Mutating a nanobody against a type I secretion target domain

A tryptophan lies near the end of a helix in the bacterial type I secretion C-terminal target domain (VC_A0849 subclass), with a cysteine beside it and the chain's closing loop just beyond. This domain is the target, and the binder is a nanobody (VHH).

Target sequence: MELMDFYNAIGENYDLLLSRLLSSDRIEKYLTIFFSENSIADLKNQIINNEFQSAINTAHTLKGVTSTLGFDRLASDICVIHGVLKNNETEKAGILCQKIVEEYERIYKLWCNIHSKDGVL

Starting nanobody: QVQLQESGGGLVQAGGSLRLSCTTSGFTDSIFFVSWFRQAPGEEREFVGRIYPRDDVTRYADSVKGRFTISRDNAKNTFYLQMNSLKTEDTAVYYCAAVLRGGIEPYWGQGTQVTVSS

The predicted pose of the binder on its target:
Amino acid sequence: MELMDFYNAIGENYDLLLSRLLSSDRIEKYLTIFFSENSIADLKNQIINNEFQSAINTAHTLKGVTSTLGFDRLASDICVIHGVLKNNETEKAGILCQKIVEEYERIYKLWCNIHSKDGVL
Amino acid sequence: QVQLQESGGGLVQAGGSLRLSCTTSGFTDSIFFVSWFRQAPGEEREFVGRIYPRDDVTRYADSVKGRFTISRDNAKNTFYLQMNSLKTEDTAVYYCAAVLRGGIEPYWGQGTQVTVSS
Repeated sequence: MELMDFYNAIGENYDLLLSRLLSSDRIEKYLTIFFSENSIADLKNQIINNEFQSAINTAHTLKGVTSTLGFDRLASDICVIHGVLKNNETEKAGILCQKIVEEYERIYKLWCNIHSKDGVL
Repeated sequence: QVQLQESGGGLVQAGGSLRLSCTTSGFTDSIFFVSWFRQAPGEEREFVGRIYPRDDVTRYADSVKGRFTISRDNAKNTFYLQMNSLKTEDTAVYYCAAVLRGGIEPYWGQGTQVTVSS
């Protein structure tokens, strides 16, 4: 119940993700790692503190991770901010970062409400 | 490395209450969530509930919802499981487990016995 409903609630395609990763247990574990690391917060802090090379590196990693997890909308925005950061468009990066953080927090809150099948994670 | 120690278990009559403690030490600032589990003899380990310290979001198994409450005291590095309206089927060894930021493998405590008599 929980993973399909979660992806439906965030407007992403769970069946496509499952066909690629082949295991709901693997998807759940990768989600736990993603939310436990909270690299979106790292990206935000790096931009606020003008640590732009670090922000570029973080955005690069997040682009891959969010795409792997089937967060296609979030991954698209991260791809854009990665390019914007590389071009030194700092005001635009700030605006995009706020959008990314808001979407991440929405997704995170929904994830906290899903039920684990066996309760281990 | 996080270390966890449960305490507060014991014998209690059905309908009674008990509060368990999970005291944490070591990399406690890195804890992503703490879960409570229980295991009766011959049974698989059962999820009881979880707390995410970042925003105090909690979740509970249906079997304990409305009767059990998880809380924490940051000053004491301690998580609590308040168990009310106890039933004989709540008899088990209770464990707390912590998952750290960036990880998926939990660190387990050694457990504390809860026995509910009729």

All structures and effects described here come from computation, not experiment. Residues are numbered sequentially along each chain, without an antibody numbering scheme. Each variant is built on and compared with the parent, the best design so far.

Variant 1. Mutating the binder's Phe33 to Tyr, in CDR1, leaves predicted affinity about unchanged. The mutation keeps the ring and adds a hydroxyl, but neither design can be placed reliably on the target, so contacts cannot be compared. The starting design remains the parent.

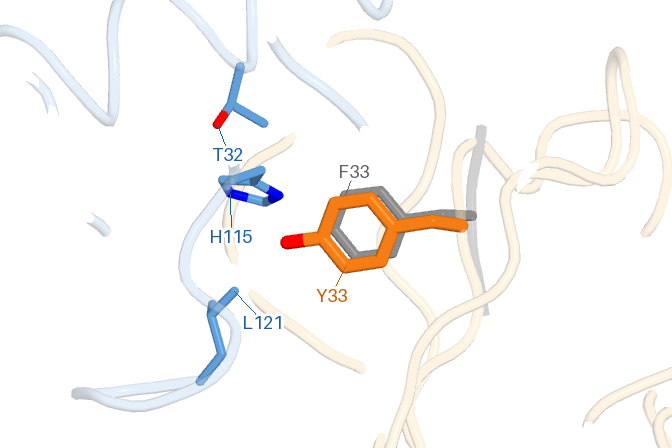
Phe33 to Tyr, with the old side chain gray, the new one orange, and target Thr32, His115 and Leu121 blue. These views use one predicted model apiece and draw its polar contacts as dashes; the text goes by what most predictions agree on, which may be fewer bonds.

Variant 2. Phe32 to Val, in CDR1, is computed to be unfavorable. Valine offers much less nonpolar surface than phenylalanine, which may matter, although neither model is certain enough to identify a lost contact. Phe32 stays.

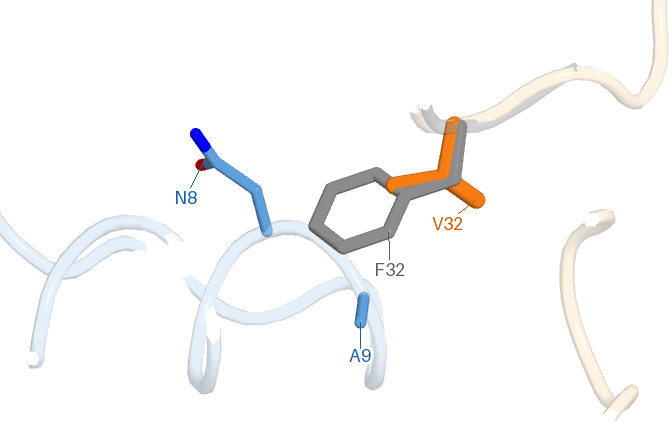
Phe32 to Val near target Asn8 and Ala9, with the old binder laid onto the new pose.

Variant 3. Arg59 to Glu, in CDR2, is inferior by the score and is dropped. The side chain's charge is reversed, but with the binding geometry unsettled before and after, contacts offer no explanation.

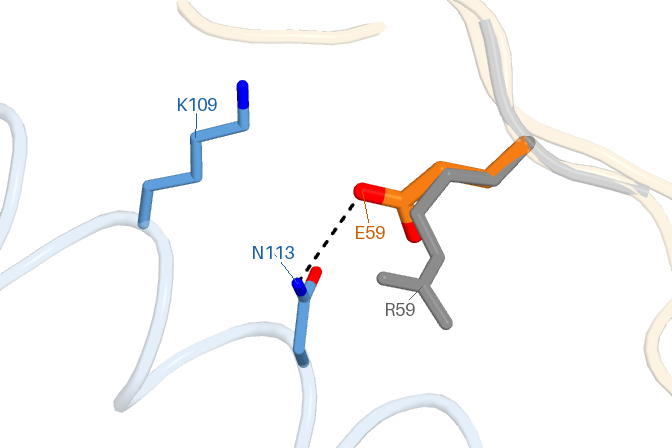
Arg59 to Glu near target Lys109 and Asn113, with the old binder laid onto the new pose.

Variant 4. With Tyr52 to Glu, in CDR2, predicted affinity decreases. Again there is no dependable model of either complex. The position may prefer an aromatic ring to a carboxylate, which is costly to bury. The parent is retained.

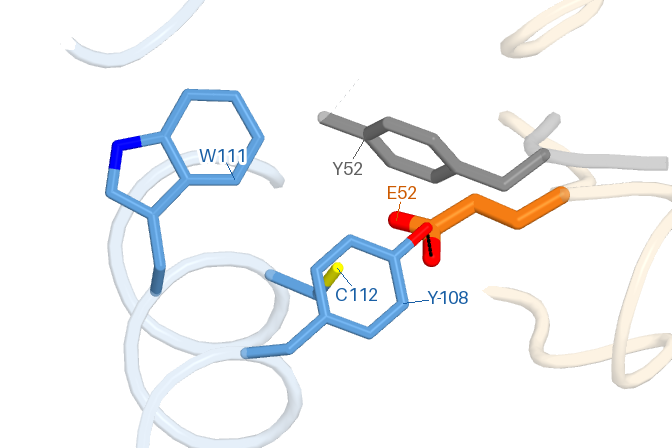
Tyr52 to Glu, with target Tyr108, Trp111 and Cys112.

Variant 5. Ile104 to Thr, in CDR3, is computed to be favorable. The nanobody now takes a well-defined position, with Thr104 against the target's helical Lys29 and Ile33. Threonine keeps a branched shape but is smaller and more polar, which plausibly suits this partly charged, partly nonpolar patch. This variant becomes the parent.

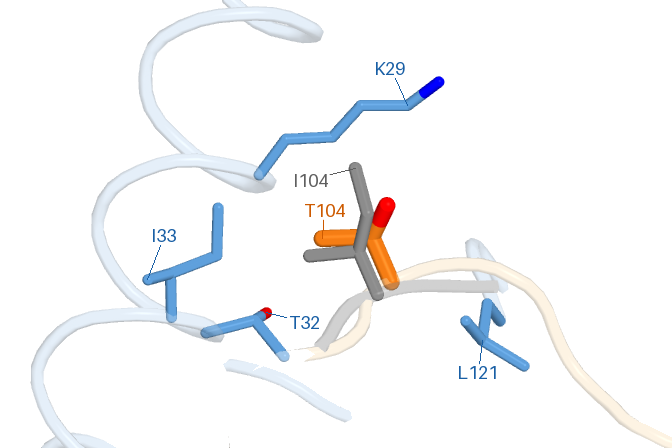
Ile104 to Thr, with target Lys29, Thr32, Ile33 and Leu121.

Variant 6. Phe32 to Thr, in CDR1, sharply decreases predicted affinity and is discarded. In the parent, the ring nestles among target Thr32, Phe35, Ser36, Tyr108 and Trp111; the variant has no reliable placement. Threonine, like valine earlier, is probably too small to fill this largely aromatic site.

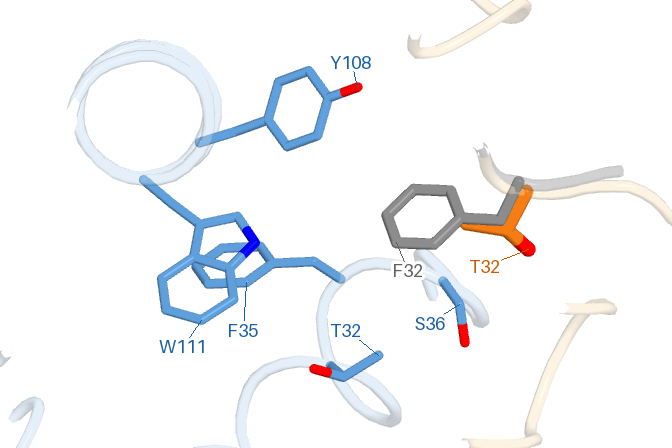
Phe32 to Thr, with target Thr32, Phe35, Ser36, Tyr108 and Trp111.

Variant 7. Tyr52 to Phe, in CDR2, is superior by the score and is carried forward. Both rings rest on target Trp111 and Cys112, suggesting that this nonpolar surface needs the ring but not the hydroxyl. The binder's framework also gains contacts, Phe37 with target Gly119 and Phe47 with target His115.

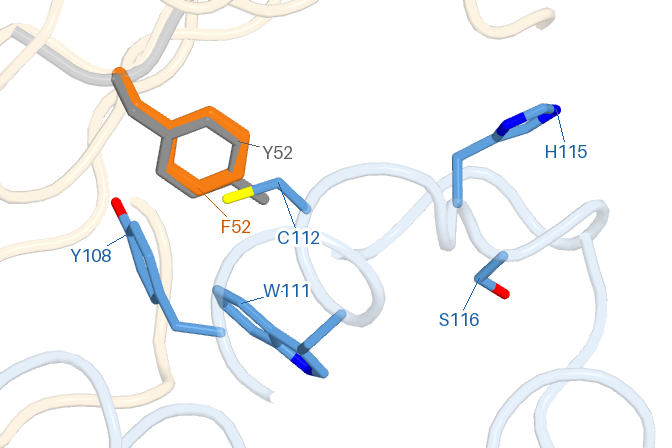
Tyr52 to Phe, with target Tyr108, Trp111, Cys112, His115 and Ser116.

Variant 8. Phe33 to Leu, in CDR1, is computed to be unfavorable. Phenylalanine lies against the target's terminal Leu121, which the new leucine only grazes, and binder Phe32 loses its contact with target Thr32. Since tyrosine is tolerated here, the reach of an aromatic ring seems important. Phe33 is kept.

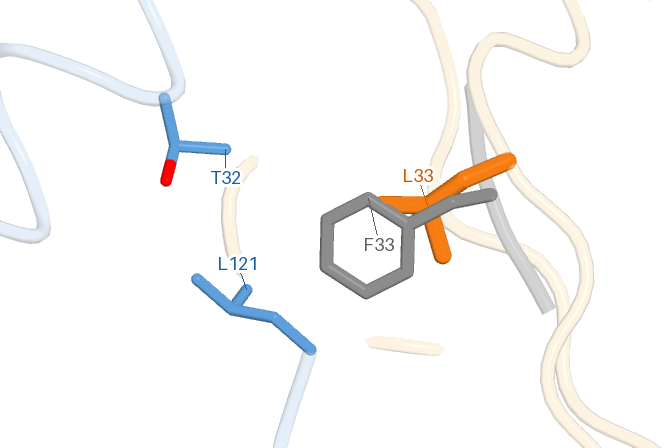
Phe33 to Leu, with target Thr32 and Leu121.

Variant 9. With Val57 to Ile, in CDR2, predicted affinity increases. Valine only brushes target Lys109 and Cys112, whereas isoleucine sits against Cys112. The extra carbon likely closes a small gap beside the nonpolar cysteine. Ile57 joins the parent.

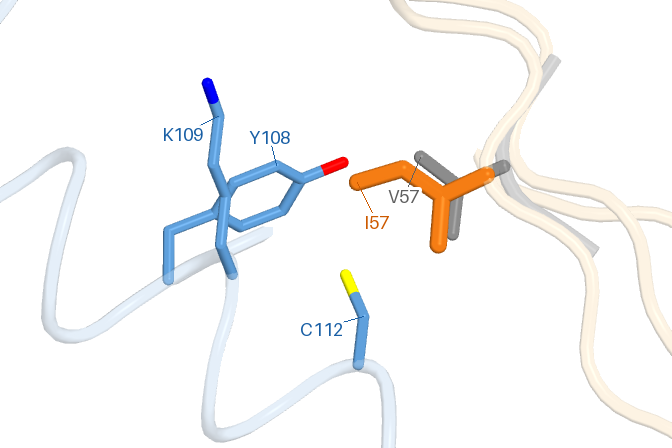
Val57 to Ile, with target Tyr108, Lys109 and Cys112.

Variant 10. Arg50 to Tyr, in CDR2, is far inferior by the score. Arginine lies along target Leu121 and hydrogen-bonds to its backbone; with tyrosine, the complex is no longer modelled with confidence. A rigid phenol presumably cannot replace a long, positively charged donor near the target's C terminus. Arg50 stays.

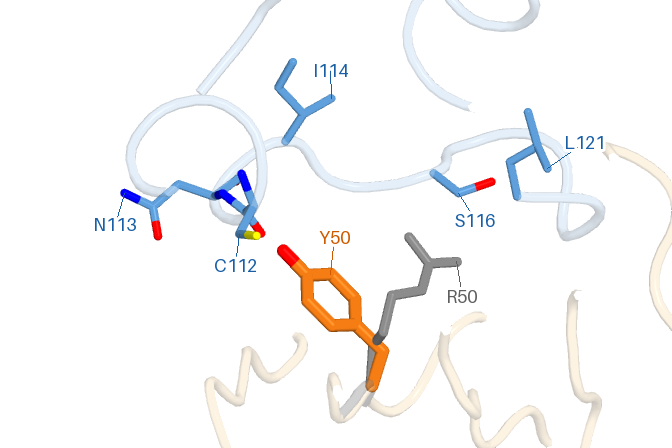
Arg50 to Tyr near target Cys112, Ile114 and Leu121, with the variant laid onto the parent's pose.

Variant 11. Gly102 to Val, in CDR3, is computed to be strongly unfavorable and is set aside. The glycine backbone hydrogen-bonds to target Ser36, while the variant's placement is uncertain. A branched side chain may crowd the helix or prevent a loop conformation that glycine allows.

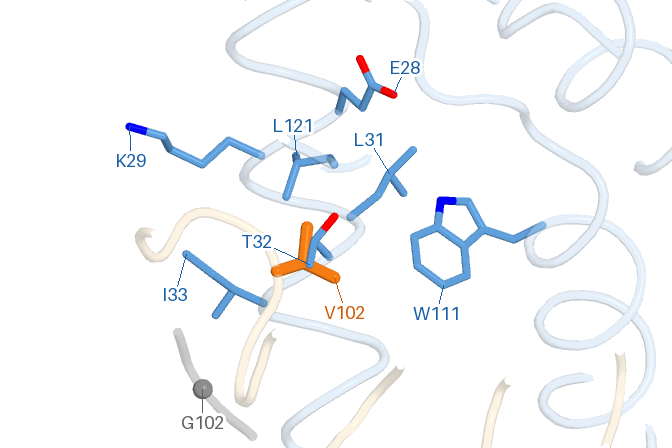
Gly102 to Val near target Lys29, Thr32, Ile33 and Trp111, with the variant laid onto the parent's pose.

Variant 12. Arg54 to His, Ile57 to Thr and Arg59 to Lys, all in CDR2, together decrease predicted affinity greatly. Arg54's salt bridge to target Glu105 and packing against Tyr108 disappear, as does Ile57's contact with Cys112; neither replacement finds a lasting partner. Arg59 leans on target Asn113 and His115, whereas Lys59 meets Cys112 and Asn113, hydrogen-bonding to the latter. Shorter side chains at 54 and 57 may be responsible, but no mutation is isolated. The parent stands.

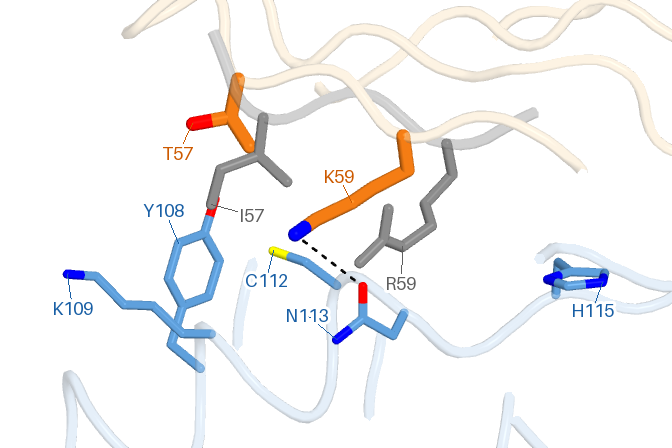
Arg59 to Lys and Ile57 to Thr, with target Tyr108, Lys109, Cys112, Asn113 and His115.

Variant 13. Gly103 to Thr, in CDR3, is superior by the score and is adopted. Local contacts do not explain this: glycine skims target Thr32 and Ser36, and threonine skims only Thr32. The benefit may be indirect, since binder Arg50 gains a hydrogen bond to the target's Val120 backbone, Arg59 gains one to target His115, and Ile57 now reaches target Lys109.

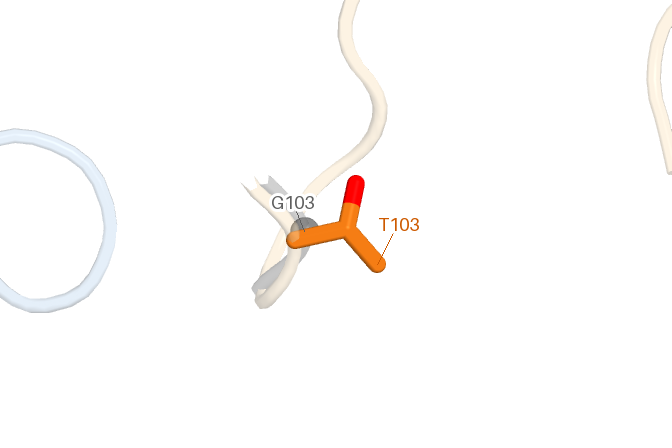
Gly103 to Thr, with no target residue close enough to be drawn.

Variant 14. Pro106 to Ser, in CDR3, decreases predicted affinity and is not kept. Proline presses against target Val120, while serine makes no consistent contact, perhaps because a polar group suits valine poorly. Binder Phe37 also loses target Val120, Ile57 loses target Lys109, and Arg101 loses a hydrogen bond to the target's Glu37 backbone.

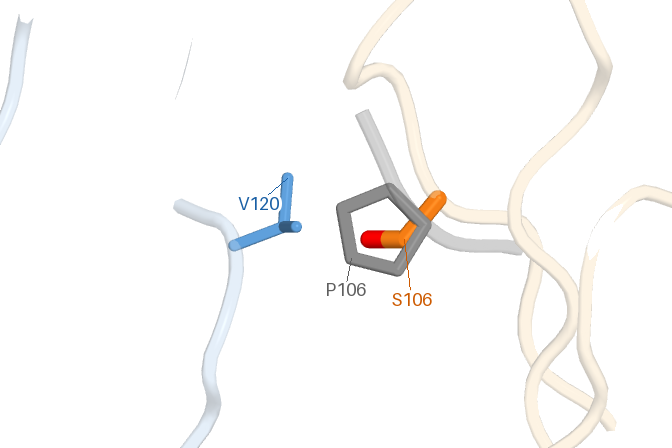
Pro106 to Ser, with target Val120.

Variant 15. Pro53 to Leu and Arg59 to Val in CDR2, with Pro106 to Ala in CDR3, are together computed to be favorable. Position 53 has no lasting target contact before or after. Val59 keeps the packing against target Asn113 but gives up arginine's contacts with His115 and its hydrogen bonds to the Asn113 and Ile114 backbones. Ala106 retains only a light touch on target Val120.

Elsewhere, binder Arg50, Arg54 and Asp55 gain hydrogen bonds to the target's Ile114 backbone, Asn38 and Tyr108, respectively, while Phe32 loses target Tyr108 and Arg101 loses its bond to target Glu37. The new bonds may outweigh the losses, though no single mutation can be credited. All three are carried forward.

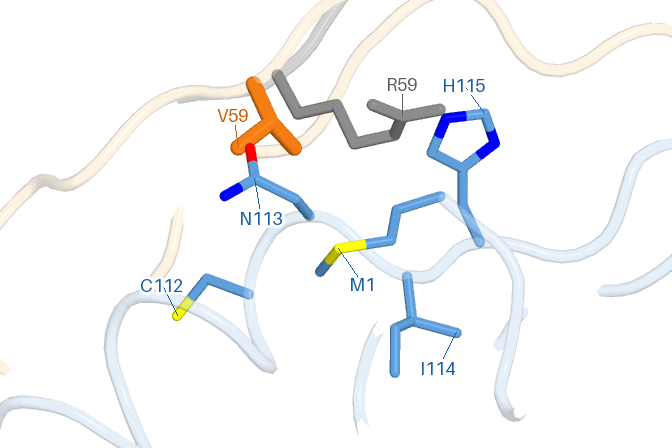
Arg59 to Val, with target Cys112, Asn113, Ile114 and His115.

Variant 16. Phe33 to Ser in CDR1, with Arg50 to Trp and Ile57 to Tyr in CDR2, is far inferior by the score. In the parent these positions engage target Leu121, Ile114 and Cys112. The variant docks differently: Ser33 hydrogen-bonds to target Gln98, Trp50 lies on target Ile48, Cys97, Gln98 and Val101, and Tyr57 meets target Glu105. The combination apparently no longer fits the original site, and it is rejected.

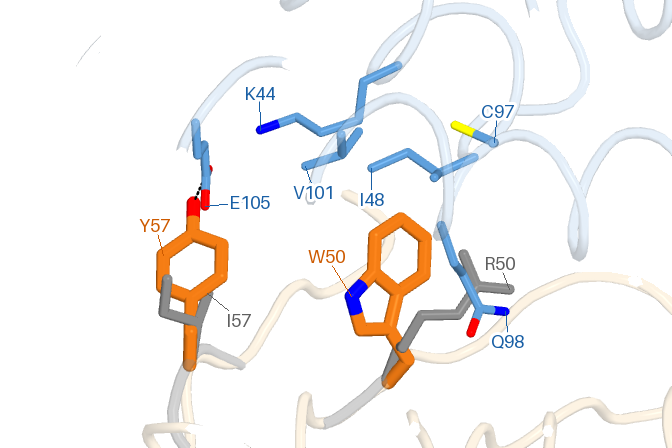
Arg50 to Trp and Ile57 to Tyr near target Ile48, Cys97, Gln98, Val101 and Glu105, with the old binder laid onto the new pose.

The best design is variant 15, which is far superior to the start by the score and has a confidently predicted interface. It carries Tyr52 to Phe, Pro53 to Leu, Val57 to Ile, Arg59 to Val, Gly103 to Thr, Ile104 to Thr and Pro106 to Ala.

Final nanobody: QVQLQESGGGLVQAGGSLRLSCTTSGFTDSIFFVSWFRQAPGEEREFVGRIFLRDDITVYADSVKGRFTISRDNAKNTFYLQMNSLKTEDTAVYYCAAVLRGTTEAYWGQGTQVTVSS

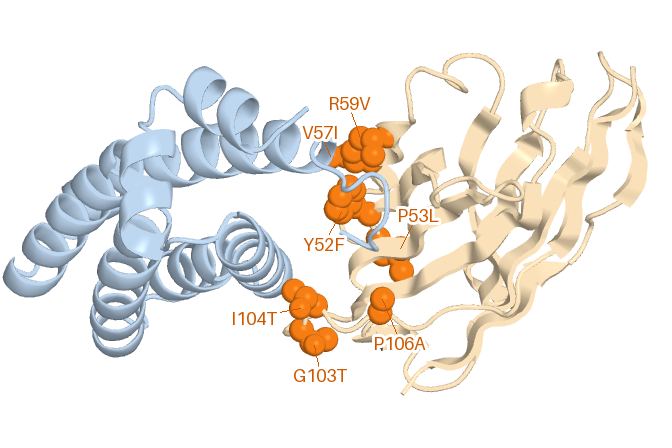
The final complex, with the target pale blue, the binder pale orange, and side chains that differ from the start as orange spheres.

Against this target, the predictions favor nonpolar packing around Trp111 and Cys112, supplied by phenylalanines at binder positions 32 and 52 and isoleucine at 57. For the target's closing loop, they favor an aromatic ring at 33 and arginine at 50 to bond with the backbone, supported by framework Phe37 and Phe47. Binder Arg54 and Asp55 add polar links to target Asn38, Glu105 and Tyr108. In CDR3, the preferred arrangement is glycine at 102, bonded to target Ser36, followed by threonines at 103 and 104. The predictions disfavor small side chains at 32, leucine at 33, tyrosine at 50, glutamate at 52 or 59, valine at 102 and serine at 106.